The target was the bacterial CRISPR-associated endonuclease Cas1.

Target sequence: MIKRIVEVSQAGTFLSVKLGQLVVRRDGQAVGQVPCEDIGVLLVDHTGVTYTHSVLTTLLEHGAAVVICNGQHHPAGMLMPMEGNSVQT

Starting nanobody (both chains numbered sequentially): QVQLQESGGGLVQAGGSLRLSCAASGRTSSLYLMGWYRQAPGKERELVATIVKFVLKIYADSVRGRFTIARDNAKNTVYLQMNSLNPEDTAVYYCNAGPARSVGGPSPDYWGQGTQVTVSS

Every structure and outcome described here was predicted by computer rather than measured.

## Mutant 1: Ile58Val and Ser102Leu

Ile58Val in CDR2, together with Ser102Leu in CDR3, ranked higher than the starting design. Val58, though smaller than isoleucine, still lay against target Arg4 and Val6. Ser102 had only grazed target Gln33, whereas leucine rested on both Gln33 and Pro35. This added nonpolar contact was a plausible source of the gain, but neither mutation was tested alone. Both were carried forward, and this mutant became the current lead.

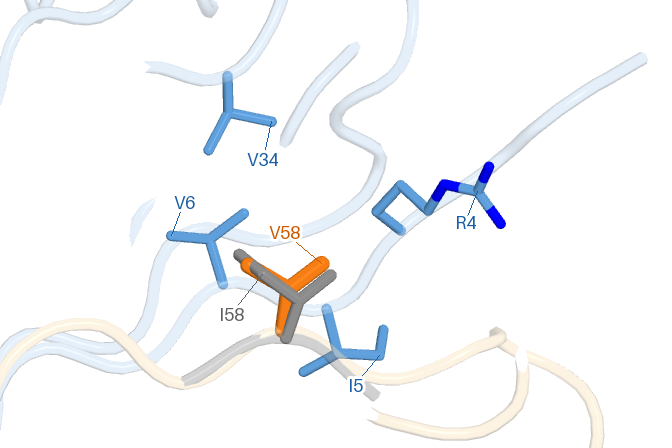
Ile58Val near target Arg4, Ile5, Val6 and Val34, with the old side chain in gray, the new one in orange and target residues in blue. Each close-up shows one of several predicted models, with close polar atoms joined by dashes; the text goes by what most predictions agree on, which may be fewer bonds.

## Mutant 2: Pro99Leu

Pro99Leu, in CDR3, came out far behind the current lead in the prediction. Pro99 had made no lasting contact with the target, yet the mutant could not be placed reliably on Cas1. Contacts therefore did not explain the loss. Proline restricts the backbone, so it may have helped shape the loop.

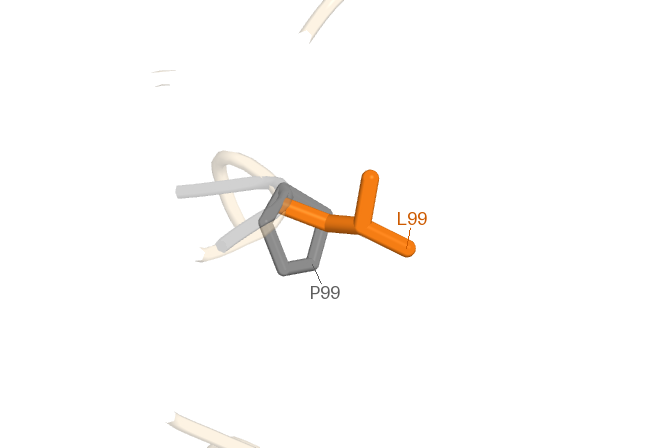
Pro99Leu laid onto the earlier design's pose, with no target residue close enough to draw.

## Mutant 3: Val52Leu and Leu102Arg

The combination of Val52Leu in CDR2 and Leu102Arg in CDR3 underperformed the current lead in silico. Leu52 kept valine's contact with target Val31 and also reached Gly32, while Arg102 stayed against target Gln33 but lost Pro35.

Neighboring contacts shifted too. Binder Val55 exchanged target Arg26 and Val31 for Thr13, and binder Leu56 exchanged target Gly32 for Val6 and Val8. The longer residue at 52 may have displaced CDR2, and charged arginine may have suited the proline ring poorly, but the two effects could not be separated.

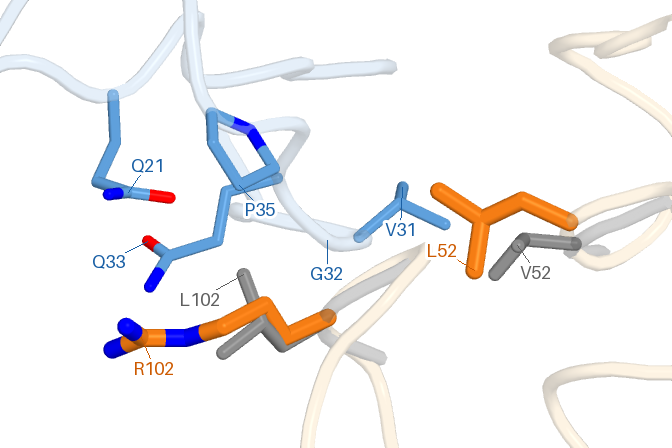
Val52Leu and Leu102Arg with target Gln21, Val31, Gly32, Gln33 and Pro35.

## Mutant 4: Lys57Pro

With Lys57Pro in CDR2, the design ranked far lower than the current lead. Lys57 had lain against target Glu7, and their backbones had been hydrogen bonded, as in neighboring strands of a sheet. The mutant had no dependable binding arrangement. Proline lacks an amide hydrogen and fits poorly within a strand, so it probably disrupted this pairing. It also removed a positive charge beside the glutamate.

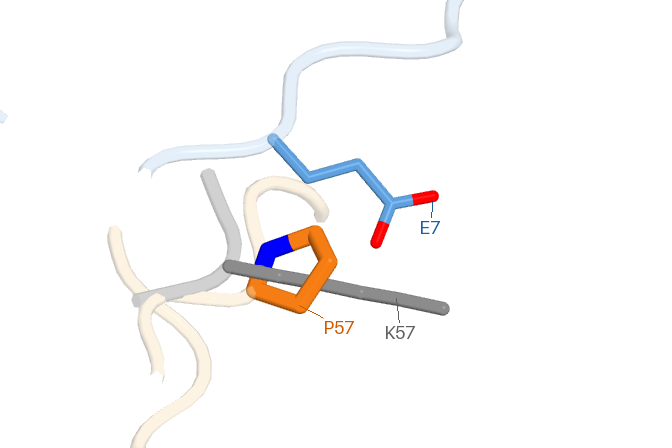
Lys57Pro laid onto the earlier design's pose, beside target Glu7.

## Mutant 5: Pro106Thr

Pro106Thr, in CDR3, underperformed the current lead by a wide margin in silico. Pro106 had no regular partner on the target, but with threonine there the predicted complex became uncertain. No lost contact accounted for this, and an effect on loop shape was only a possibility.

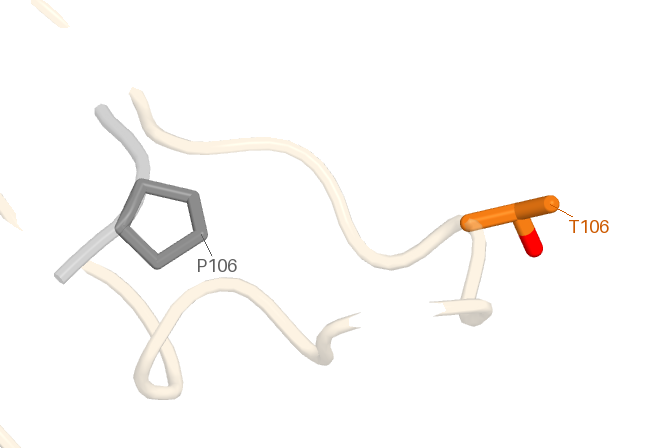
Pro106Thr laid onto the earlier design's pose, with no target residue within drawing range.

## Mutant 6: Leu56His

The CDR2 mutation Leu56His fell far behind the current lead in the prediction. Leu56 had nestled against target Val24, Gly32 and Val34, a nonpolar patch well suited to an aliphatic side chain. Histidine brought a flat, polar ring that probably matched this patch poorly, and no trustworthy placement emerged.

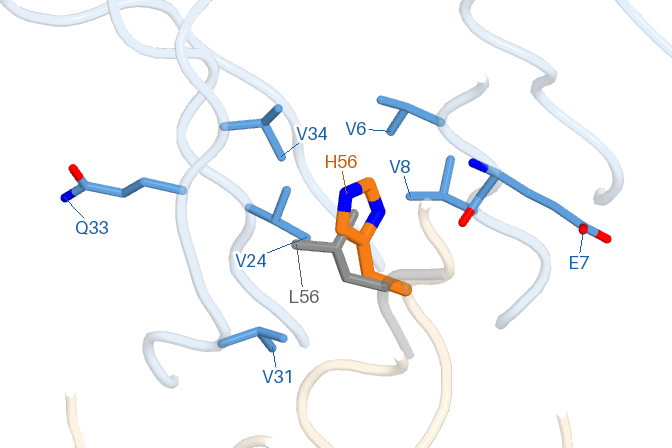
Leu56His laid onto the earlier design's pose, among target Val6, Glu7, Val8, Val24, Val31, Gln33 and Val34.

## Mutant 7: Val55Asn and Leu102Asn

Introducing Val55Asn in CDR2 and Leu102Asn in CDR3 gave a mutant that ranked much lower than the current lead. Val55 had touched target Gln10, Arg26 and Val31, and Leu102 had covered target Gln33 and Pro35. The mutant's position on the target was unresolved. Asparagine is costly to bury without hydrogen bond partners, which could have mattered at either site or both.

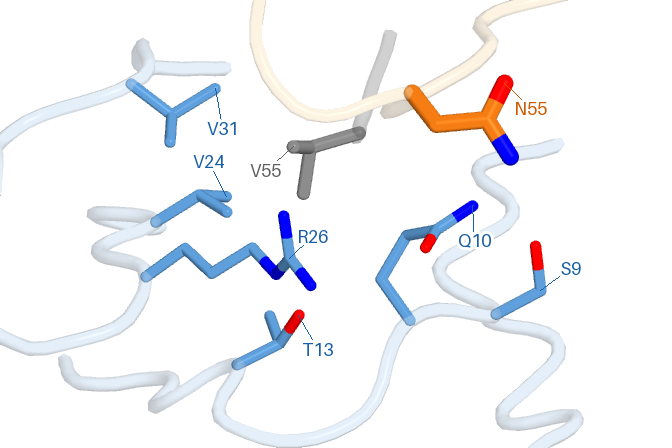
Val55Asn laid onto the earlier design's pose, near target Ser9, Gln10, Thr13, Val24, Arg26 and Val31.

## Mutant 8: Leu56Ile and Lys57Met

Leu56Ile and Lys57Met, adjacent in CDR2, together came out well behind the current lead in the prediction, with no reliable complex. Isoleucine is as hydrophobic as leucine but branches closer to the backbone, so it may have fitted differently against target Val24, Gly32 and Val34. Methionine could in principle keep the backbone pairing with target Glu7, but lacked lysine's complementary charge. Either change could have been responsible.

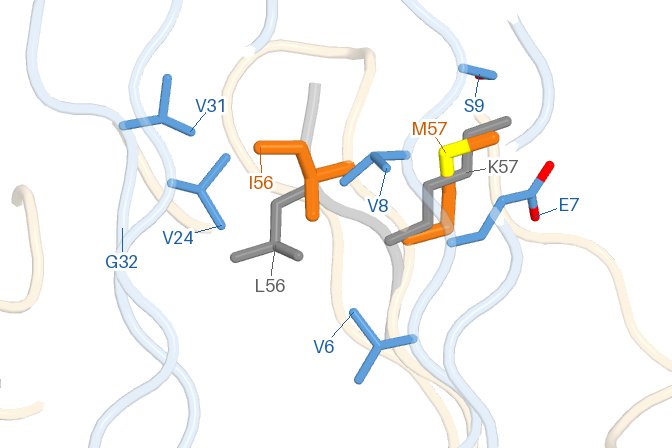
Leu56Ile and Lys57Met laid onto the earlier design's pose, with target Val6, Glu7, Val8, Ser9, Val24, Val31 and Gly32.

## Mutant 9: Val52Leu and Lys57Pro

Pairing Val52Leu with Lys57Pro also produced a far lower rank than the current lead. The original residues had met target Val31 and Glu7, respectively, and the mutant could not be positioned with any certainty. Lys57Pro alone had already caused a large drop, so this result said little about Leu52, except that it offered no rescue.

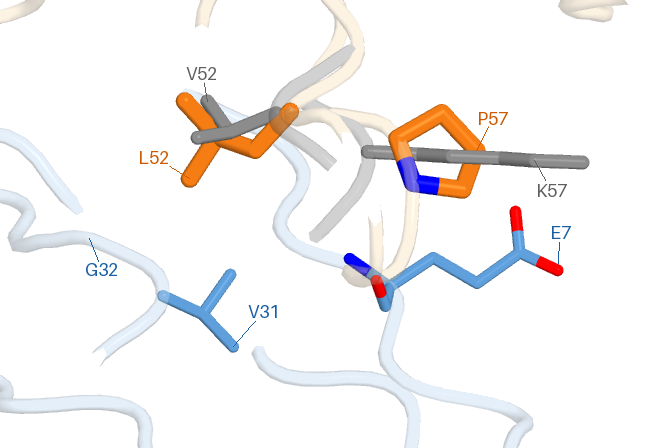
Lys57Pro and Val52Leu laid onto the earlier design's pose, with target Glu7, Val31 and Gly32.

## Mutant 10: Leu56Val

Leu56Val heavily underperformed the current lead in silico and left the binding arrangement undetermined. Valine preserved the nonpolar character of the position, but was probably too short to fill the space against target Val24, Gly32 and Val34. Taken with the histidine and isoleucine mutants, this suggested that the patch required leucine's reach and shape as well as its hydrophobicity.

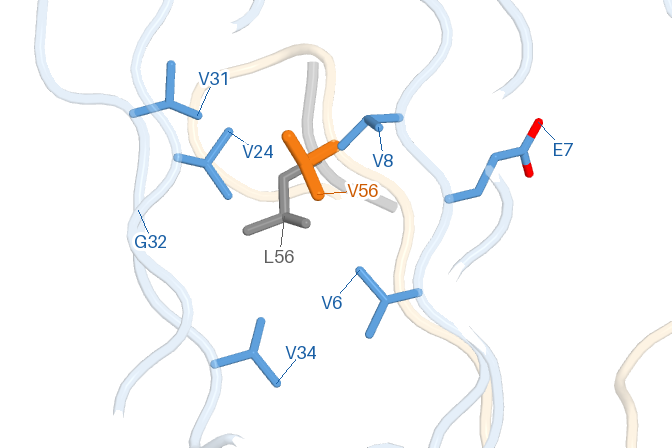
Leu56Val laid onto the earlier design's pose, among target Val6, Glu7, Val8, Val24, Val31, Gly32 and Val34.

## Mutant 11: Phe54Glu

Phe54Glu, in CDR2, came out ahead of the current lead in the prediction. Phe54 had only brushed Gln10, in a target loop, whereas Glu54 made a backbone hydrogen bond to that residue. The bond from binder Lys53 to the backbone of target Ala30, seen in the starting design, also returned.

The glutamate's charge had no evident partner on the target. A polar side chain may simply have suited this peripheral position better than an aromatic ring, allowing the loop to settle. Glu54 joined Val58 and Leu102 in the new current lead.

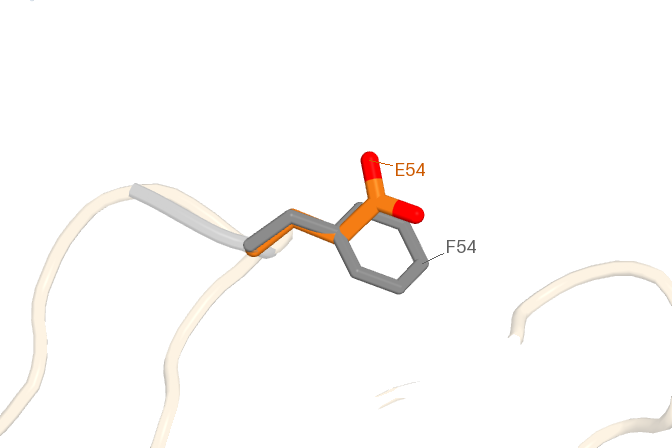
Phe54Glu, with no target residue close enough to draw.

## Mutant 12: Leu33Gly and Pro106Thr

Leu33Gly in the binder's CDR1, combined with Pro106Thr in CDR3, ranked lower than the new current lead. Neither position engaged the target consistently before or after mutation, but binder Lys53 lost its hydrogen bond to the backbone of target Ala30. An indirect change in loop support was possible, though it could not be assigned to either mutation. Unlike mutant 5, this design retained a defined complex despite carrying Thr106.

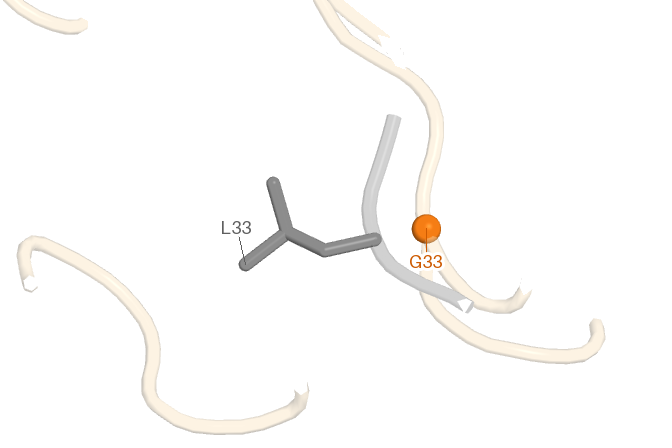
Leu33Gly in the binder, with no target residue within drawing range.

## Mutant 13: Asp109Ser

The CDR3 mutation Asp109Ser underperformed the current lead in silico. Neither aspartate nor serine had a persistent target contact, yet the bond between binder Lys53 and target Ala30 again disappeared. Asp109 may have helped organize the binding loops, but the contacts did not show how.

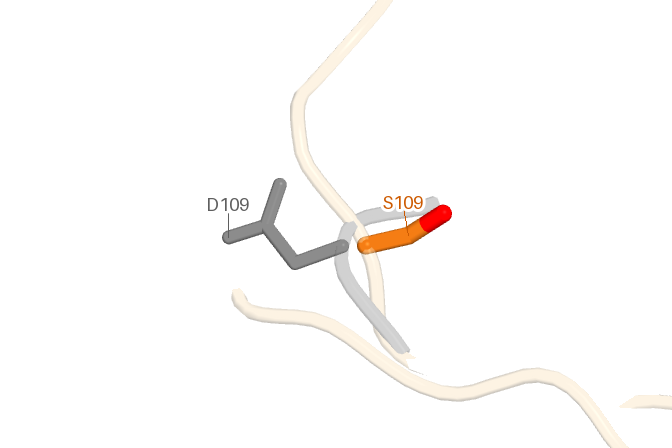
Asp109Ser, with no target residue near enough to be shown.

## Mutant 14: Val52Leu

On its own, Val52Leu came out far behind the current lead in the prediction. Val52 had sat against target Val31, and with leucine the complex was no longer reliably defined. Together with the shifted CDR2 contacts in mutant 3, this suggested limited room for a longer side chain. That mutant had suffered less, but it also differed at binder positions 54 and 102.

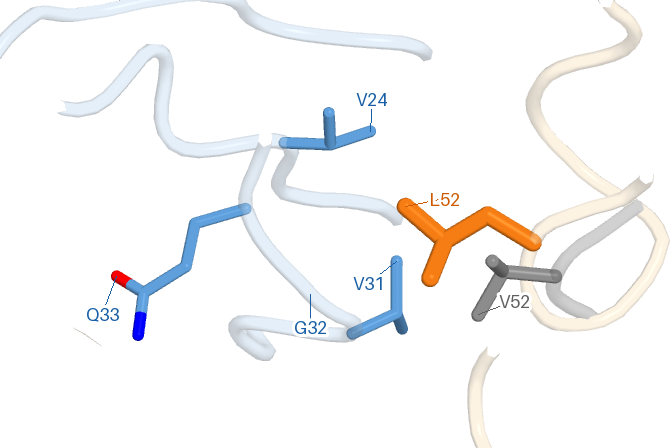
Val52Leu with target Val24, Val31, Gly32 and Gln33.

## Mutant 15: Pro99Leu and Asp109Ser

Pro99Leu and Asp109Ser together ranked far below the current lead. Neither original CDR3 residue had been in regular contact with Cas1, and the mutant had no convincing placement. Each mutation had been unfavorable separately, and the size of this drop resembled that of Pro99Leu alone. Any explanation in terms of loop shape remained an inference.

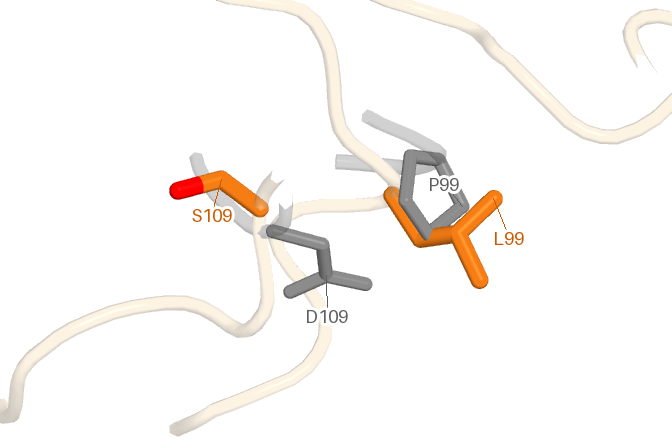
Pro99Leu and Asp109Ser laid onto the earlier design's pose, with no target residue close enough to draw.

## Mutant 16: Pro106Thr

Pro106Thr, now in the design containing Glu54, greatly underperformed the current lead in silico. As in mutant 5, replacing a proline with no consistent target contact left the complex uncertain. Thr106 was thus unfavorable in every mutant that carried it, although the contacts explained neither this nor the milder loss alongside Leu33Gly.

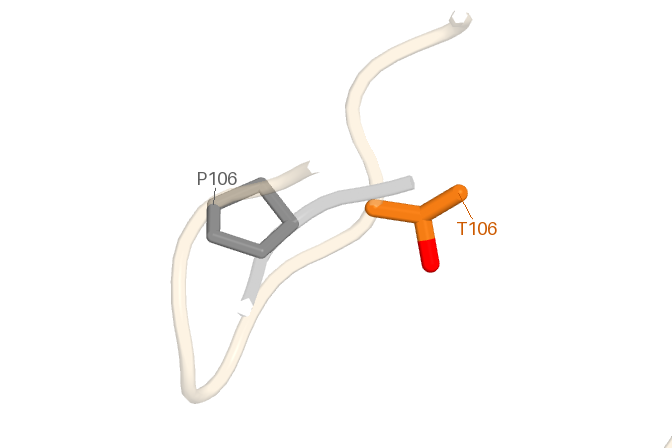
Pro106Thr laid onto the earlier design's pose, with no target residue near enough to be shown.

## What the predictions favored

Mutant 11 was the best design overall. It carried Phe54Glu, Ile58Val and Ser102Leu, ranked far higher than the starting nanobody, and had a confidently predicted interface.

Final sequence: QVQLQESGGGLVQAGGSLRLSCAASGRTSSLYLMGWYRQAPGKERELVATIVKEVLKVYADSVRGRFTIARDNAKNTVYLQMNSLNPEDTAVYYCNAGPARLVGGPSPDYWGQGTQVTVSS

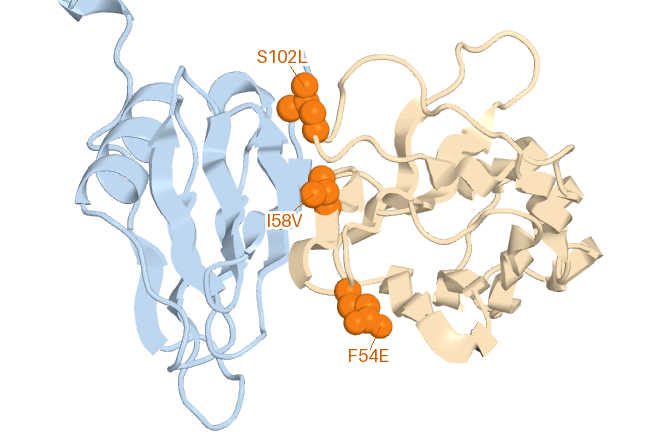
The whole final complex, with the target in pale blue, the binder in pale orange and the side chains that differ from the start as orange spheres.

The predictions favored a binder that paired its backbone with two stretches of the target. Binder Lys57, Tyr59 and Asp61 made backbone hydrogen bonds with target Glu7, Ile5 and Lys3, respectively, while binder Arg101 and Val103 did so with target Gln33. Binder Lys53 and Arg101 also bonded to the backbone of target Ala30, and framework residues Leu47 and Arg64 lay against target Arg4 and Ile5.

Around these bonds, the favored side chains were aliphatic and closely fitted. Leucine at binder position 56 suited target Val24, Gly32 and Val34, and the smaller valine at 52 suited target Val31. Valine at 55 against target Arg26 and Val31, valine at 58 against Arg4 and Val6, and leucine at 102 against Gln33 and Pro35 completed the pattern, although these positions were changed only in combinations. At the periphery, near target Gln10, glutamate was preferred to phenylalanine at binder position 54.

The predictions argued against proline at binder position 57, a longer side chain at 52, and a shorter or polar one at 56. With less certainty, they disfavored polar replacements at 55 and 102. They also favored keeping binder Pro99, Pro106 and Asp109, which mattered for predicted binding despite having no lasting contact with Cas1.